Student: The target is a CYTH domain-containing protein from Eubacteriales.

Target sequence: MIEVEIKLPIPEADNFKAKLLNLGFRESGYLQEHDTYFDNPEGSIRANGQALRVRVTKDPGTGKSSTQINFKGEKLDRQTAARQELETGVEDGAVCREILRAIGYVPVTPEVRKDRRMLCMDQVTACLDRVDGLGDFLELEILVEREEERDAAVGRIEDILGHLGYRLSDTTHTSYLSMLQKKYSGV

Starting nanobody: EVQLVESGGGLVKPGGSLRLSCAASGFTSSNYAMAWFRQAPGKEREFVSAISKSGSTDYADSVKGRFTISRDNAKNSLYLQMNSLRAEDTAVYYCAASFRRDLLEVRYGQDVWGQGTLVTVSS

The predicted pose of the binder on its target:
Amino acid sequence: MIEVEIKLPIPEADNFKAKLLNLGFRESGYLQEHDTYFDNPEGSIRANGQALRVRVTKDPGTGKSSTQINFKGEKLDRQTAARQELETGVEDGAVCREILRAIGYVPVTPEVRKDRRMLCMDQVTACLDRVDGLGDFLELEILVEREEERDAAVGRIEDILGHLGYRLSDTTHTSYLSMLQKKYSGV
Amino acid sequence: EVQLVESGGGLVKPGGSLRLSCAASGFTSSNYAMAWFRQAPGKEREFVSAISKSGSTDYADSVKGRFTISRDNAKNSLYLQMNSLRAEDTAVYYCAASFRRDLLEVRYGQDVWGQGTLVTVSS
């Protein structure tokens, strides 16, 4: 499965939610996410345009938590950040982190914390993110099975952005981790 | 073609049992989180149970202890064993899969839905 996604800085998530609802999106959930990224001392994961993370997700409505390990492959398209994604749940996040350390992978600073409000329309997922230290963002994503489906997914995302008053050129392919690192390093 | 087809619904007396089945085709269901939802007349569709990629399970409070989700990888199928059925369990039951989300998140984002199977619990 290939994730085709974009990330758009937005001025205020609550007003933007109303725009998405008017387009036909429906609110589906609200989660809190806490991501720790991992790399080796040489920085090979980042250098290859990849991402390795352990994500703790909390559902405030139920009080339940779960942990996943995720790998994101190299971006296939610079406009939409389309990439292969591998992920699975882990029962014990502490042991998962110890396994990573044992094979030479250590936490990258800083961690990324966000509140994520999810909305759906057809096969499109919209996420309104409030990211600690960064502000508010919109992510739009479509999951496709095959590489040849990518262009249609990009077109659908462009159409949605157009209705919101934006273009692909307004989006960023910079990760929240990279934004935080830049902000905290002063560069 | 990716499909989910539910079966096993029917009429049952309160306190009775039913086993729902969901046959998956076009994908290997054991690689993904799968879930059961239900929709009673005049109500919104609600979460019933989920099984993660790794086999961990989650249940809505209203069904915990009475319902058991399971899967059979050889048959590419998902099951819901429903015991101690009550009138409020009357609903159309839907099988769902998520290719992107796991245990807790599958409540909020599904990529494939079945057509549903009706369970009627009559007193």
């Amino acid at each position: 499965m290939i994730e085709v996604e974009i990330k758009l800085p937005i001025p205020e998530a609550d007003n933007f939610k109303a725009k998405l609802l008017n387009l036909g999106f429906r609110e589906s959930g609200y989660l809190q996410e806490h991501d720790t990224y991992f790399d080796n001392p040489e920085g090979s994961i980042r250098a290859n345009g990849q991402a390795l993370r352990v994500r703790v997700t909390k559902d405030p409505g139920t009080g339940k938590s779960s942990t996943q390990i995720n790998f994101k492959g190299e971006k296939l398209d610079r406009q939409t950040a389309a990439r292969q994604e591998l992920e699975t749940g882990v029962e014990d996040g502490a042991v998962c982190r110890e396994i990573l350390r044992a094979i030479g992978y250590v936490p990258v600073t800083p961690e990324v914390r966000k509140d994520r409000r999810m909305l759906c329309m057809d096969q499109v997922t919209a996420c309104l993110d409030r990211v600690d230290g960064l502000g508010d963002f919109l992510e739009l994503e479509i999951l496709v099975e095959r590489e040849e489906e990518r262009d249609a997914a990009v077109g659908r995302i462009e159409d949605i952005l157009g209705h919101l008053g934006y273009r692909l050129s307004d989006t960023t392919h910079t990760s929240y981790l990279s934004m935080l690192q830049k902000k905290y390093s002063g560069v | 073609e990716v499909q989910l087809v539910e079966s096993g619904g029917g009429l049952v007396k309160p306190g009775g049992s039913l086993r729902l089945s969901c046959a998956a085709s076009g994908f290997t269901s054991s690689n993904y989180a799968m879930a059961w939802f239900r929709q009673a007349p005049g109500k919104e569709r609600e979460f019933v149970s989920a099984i993660s990629k790794s086999g961990s399970t989650d249940y809505a409070d209203s069904v915990k202890g009475r319902f058991t989700i399971s899967r059979d990888n050889a048959k590419n199928s998902l099951y819901l064993q429903m015991n101690s059925l009550r009138a409020e369990d009357t609903a159309v039951y839907y099988c769902a899969a998520s290719f992107r989300r796991d245990l807790l998140e599958v409540r909020y984002g599904q990529d494939v839905w079945g057509q549903g199977t009706l369970v009627t619990v009559s007193s």

All structures and binding outcomes here are computed predictions, not measurements.

What is the predicted effect on binding of the nanobody swap K53→T?

Tutor: Decline. K53, in CDR2, forms a salt bridge with the target's E87. With threonine, the binder has no reliable modelled position, perhaps because a short, neutral side chain cannot pair with that acid. K53 stays.

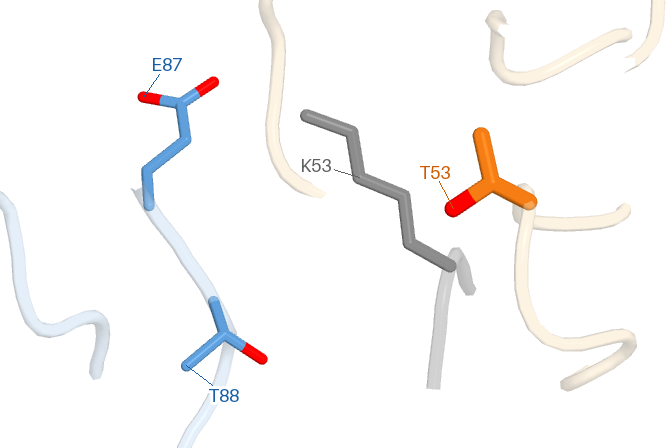
K53→T beside target E87 and T88, with the old side chain gray, the new one orange and target residues blue. These views use one predicted model apiece and draw its polar contacts as dashes; the text follows the consensus of the predictions, so the two can differ.

Student: Would you expect Y59→W to help the binder engage?

Tutor: Yes, it is predicted to help. Either residue at this CDR2 position makes a backbone hydrogen bond to the target's K64. The binder's R107 no longer sits close to that lysine, which may ease repulsion, but the contacts show no direct advantage for the larger ring. This becomes the best design so far.

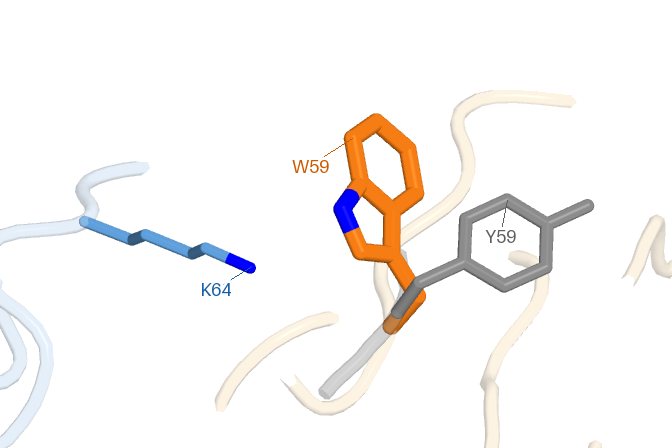
Y59→W beside target K64.

Student: How would binding shift with S54→Y + F99→L?

Tutor: It is predicted to strengthen. In CDR2, S54 only grazes the target's T88 and G89, whereas tyrosine's broad ring lies against both and against E87. In CDR3, F99 rests on target M1 and L143; leucine keeps L143 and trades M1 for E3 and E141.

The binder also shifts. Its R101 exchanges a salt bridge to target E141 for bridges to E85 and E87, its D58 stops packing against target K64, and its D102 loses a hydrogen bond to target Q68. Neither swap can take the credit alone, and both carry forward.

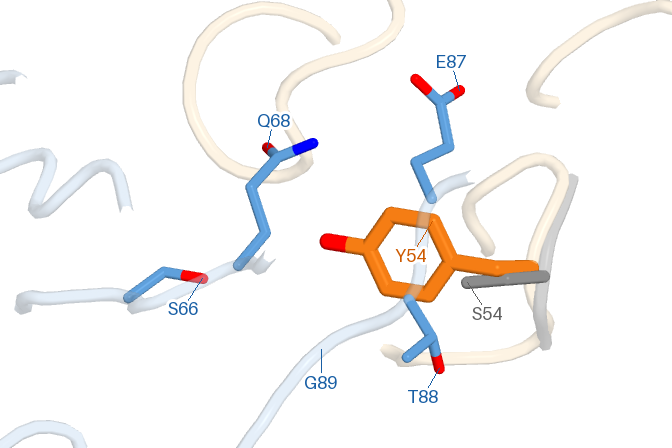
S54→Y near target E87, T88 and G89, with the old binder laid onto the new pose.

Student: Does binding get worse or better with R107→Y?

Tutor: Much worse, the prediction says. R107, in CDR3, is again near the target's K64 in the best design so far. Removing a like charge sounds helpful, yet the tyrosine design finds no convincing fit. The contacts do not explain why, and R107 stays.

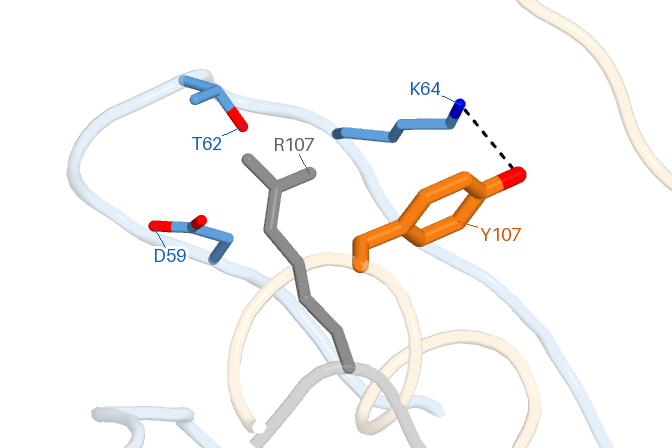
R107→Y near target D59, T62 and K64.

Student: Would R100→Y hurt the binder's grip?

Tutor: Yes, predicted binding weakens sharply. Although close to the target's positive R116, this CDR3 arginine lies against M118 and forms a salt bridge with E141. Tyrosine leaves the binder's placement uncertain, suggesting that a ring cannot replace a long chain with a charged tip.

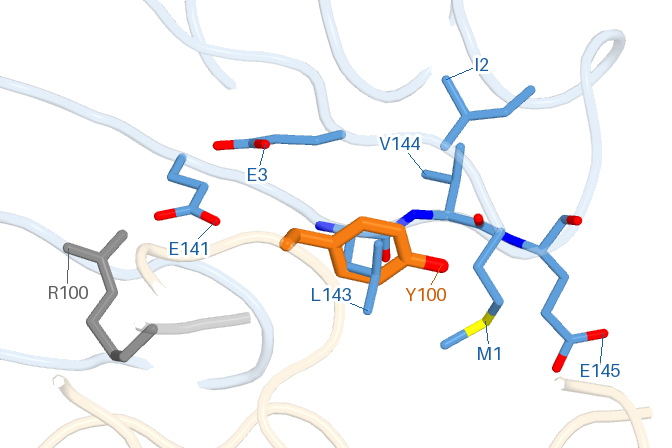
R100→Y laid onto the earlier design's pose, near target E3, E141 and L143.

Student: Briefly, what is the expected consequence of W59→Y?

Tutor: A large decline. Restoring tyrosine preserves the backbone hydrogen bond to the target's K64, so that contact cannot explain the difference. Still, both comparisons at this position favor tryptophan, which stays.

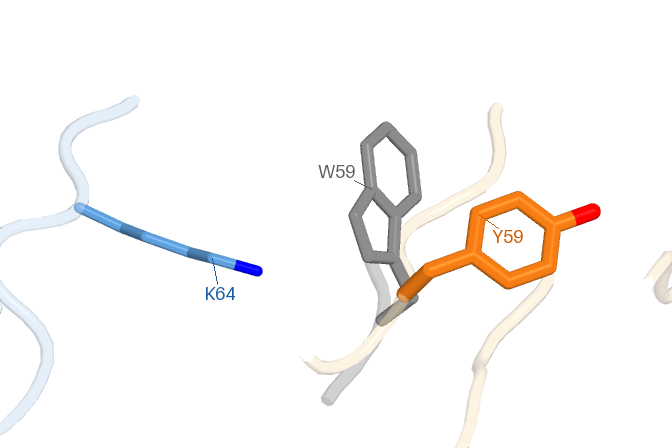
W59→Y beside target K64.

Student: Would you expect K53→G to help engagement?

Tutor: No, it is predicted to hinder it greatly. K53 now only brushes the target's E87, yet glycine yields no dependable complex. So faint a contact explains little. Since threonine also fares worse, positive charge near this acidic patch may matter, and glycine may additionally loosen CDR2.

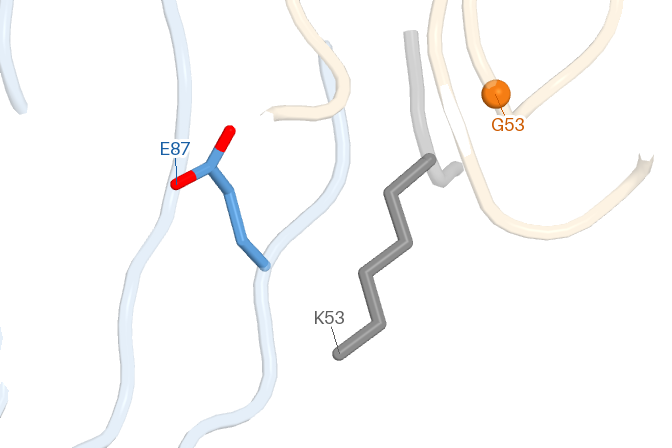
K53→G beside target E87.

Student: How would binding shift if the binder took on R101→N?

Tutor: It is expected to weaken greatly. R101, in CDR3, forms salt bridges with the target's E85 and E87. Asparagine still touches E87 but, being neutral, makes neither bridge, a plausible cause of the drop. Nearby contacts rearrange too: the binder's E105 switches its salt bridge from target R116 to R55 and leaves M118.

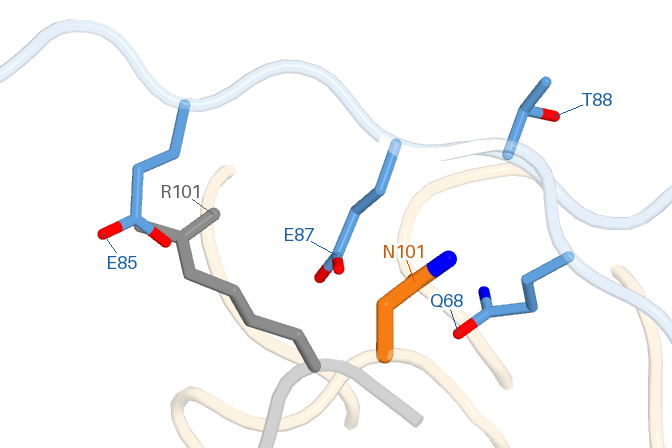
R101→N near target Q68, E85 and E87.

Student: Is binding worse or better with E105→Y + Y108→V?

Tutor: Far worse, by prediction. Both sit in CDR3. E105 pairs with the target's R116 and rests against L31 and M118. Y108 covers target S28, G29, L31, D59 and M118, with a hydrogen bond to D59 and a backbone one to S28. The new design cannot be placed reliably, and the lost charge, the lost ring or both could be responsible. Neither swap is kept.

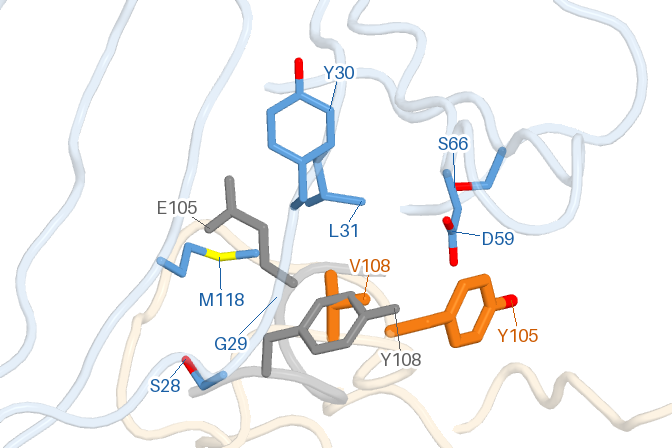
E105→Y + Y108→V near target S28, L31, D59 and M118.

Student: Would Y108→Q alone hurt the grip?

Tutor: Yes, computed binding falls steeply, and no clear bound arrangement emerges. Glutamine can form hydrogen bonds, but it lacks the flat ring that tyrosine lays across the target's G29, L31 and M118. That suggests polarity alone is not enough here.

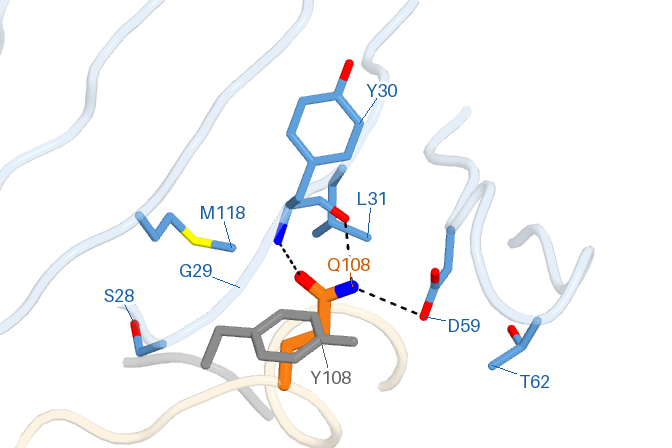
Y108→Q near target S28, G29, L31, D59 and M118.

Student: What is predicted for binding with D102→N?

Tutor: Decline. D102, in CDR3, touches and hydrogen-bonds to the target's T57, near the like-charged E33. Asparagine removes that charge, keeps the bond and adds others to target S66 and Q68. However, the binder's Y54 loses its packing on target E87 and T88, its R101 loses the bridge to E85, and its E105 comes near the acidic E87. Those costs seem to outweigh the local gains.

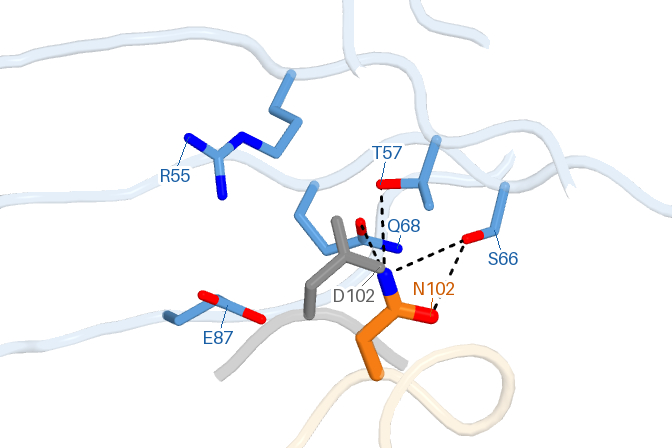
D102→N near target T57, S66 and Q68.

Student: Would you expect R100→H + Y108→T to help?

Tutor: No, it should greatly hinder binding in the model, which gives no trustworthy complex. Histidine is shorter and mostly neutral, so probably a poor partner for the target's E141, while threonine offers little to cover the patch around target L31. The two effects cannot be separated, and neither swap is kept.

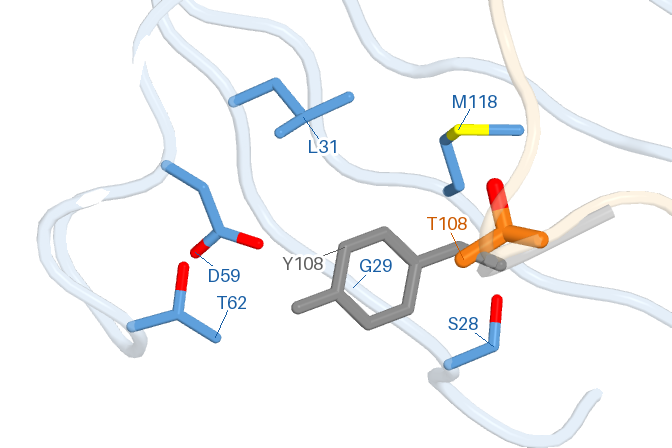
Y108→T laid onto the earlier design's pose, near target S28, L31, D59 and M118.

Student: How would binding shift with L99→I?

Tutor: It is predicted to strengthen. Both side chains nestle against the target's E3, E141 and L143. Isoleucine branches closer to the backbone and might fit or steady the loop better, though the unchanged contacts leave the reason open. This becomes the best design so far.

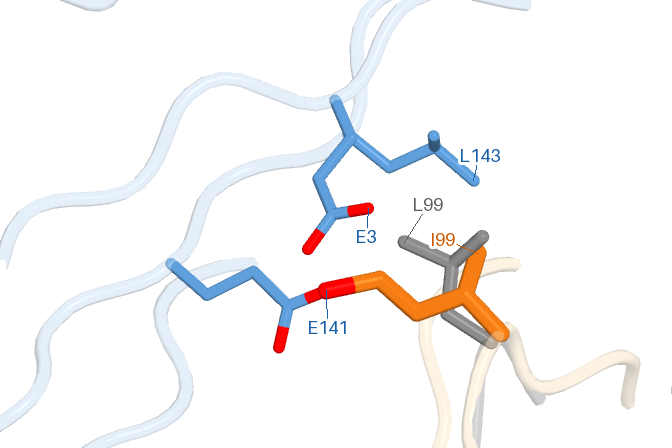
L99→I beside target E3, E141 and L143.

Student: Does binding get worse or better with E105→Q?

Tutor: Much worse is the prediction. E105 now forms salt bridges with both R55 and R116 of the target and touches L31 and M118, despite the acidic E33 nearby. Glutamine is nearly the same shape but uncharged, and it leaves the binder without a credible fit. That points to the negative charge as the important feature.

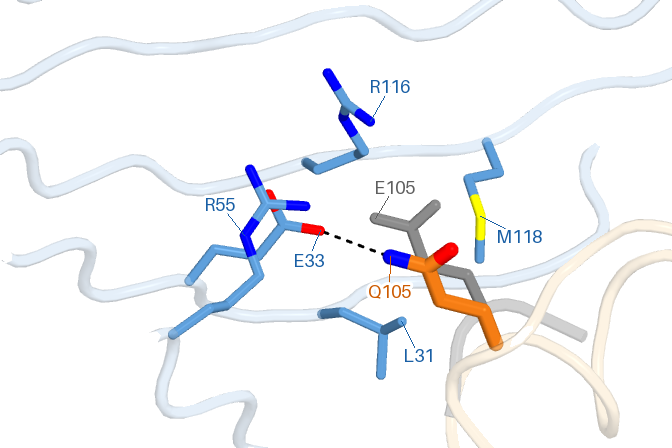
E105→Q near target L31, E33, R55, R116 and M118.

Student: Would W59→M + R100→L hurt the grip?

Tutor: Yes, modelled binding weakens severely, with no well-defined complex. Leucine might suit the target's M118 but cannot form arginine's salt bridge to E141. Methionine could in principle keep the backbone bond to target K64, though it gives up the ring. Either swap could be at fault, and both are dropped.

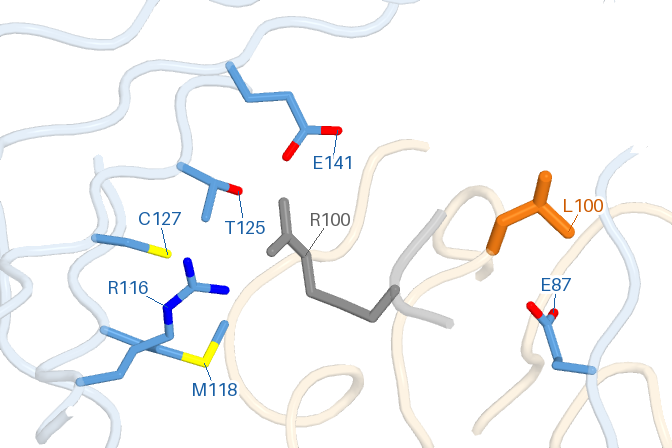
R100→L laid onto the earlier design's pose, near target R116, M118 and E141.

Student: What is the predicted effect of L104→M?

Tutor: Decline. L104, in CDR3, sits against the target's T57, K64, S65 and S66. Methionine keeps these and reaches L31 and D59, while the binder's D102 gains a salt bridge to target R55. The added contacts do not explain the loss; perhaps the more flexible chain costs more to hold still. Leucine stays.

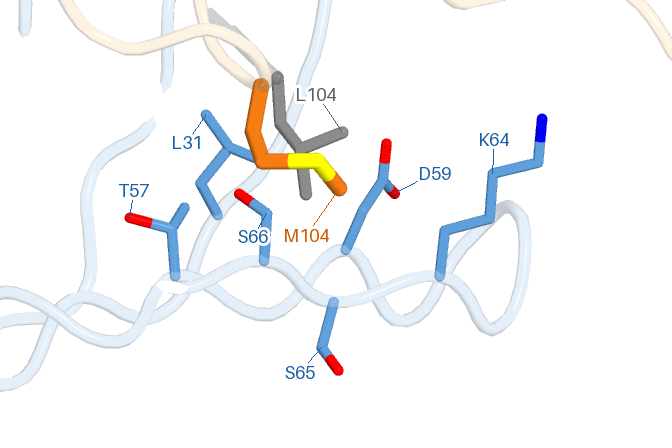
L104→M near target L31, T57, D59, K64, S65 and S66.

Student: Which design is best overall?

Tutor: The one carrying S54→Y + Y59→W + F99→I, which is predicted to bind far better than the start.

Its sequence: EVQLVESGGGLVKPGGSLRLSCAASGFTSSNYAMAWFRQAPGKEREFVSAISKYGSTDWADSVKGRFTISRDNAKNSLYLQMNSLRAEDTAVYYCAASIRRDLLEVRYGQDVWGQGTLVTVSS

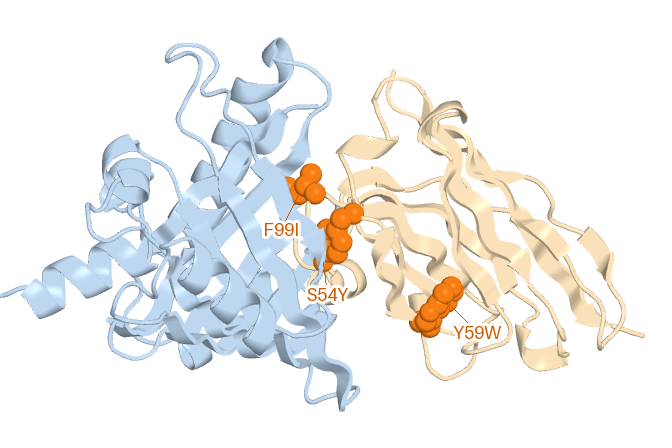
The whole final complex, with the target pale blue, the binder pale orange and side chains that differ from the start as orange spheres.

Student: What does this target want from a binder?

Tutor: The predictions favor a CDR3 that matches the charges on the target's strands: arginine at 100 for E141, arginine at 101 for E85 and E87, and glutamate at 105 for R55 and R116. Around these, they favor tyrosine at 108 over the target's L31 patch, isoleucine at 99 against L143, leucine at 104 along K64 to S66, and aspartate at 102 by T57.

In CDR2, they favor lysine at 53 and tryptophan at 59. Tyrosine at 54 covers target E87 to G89, though its benefit is never isolated.

They argue against neutralizing the salt-bridging residues, shrinking Y108, or replacing R107 or D102 merely because a like charge is nearby. Extra contacts at one position do not ensure better predicted binding, especially when neighbors lose theirs.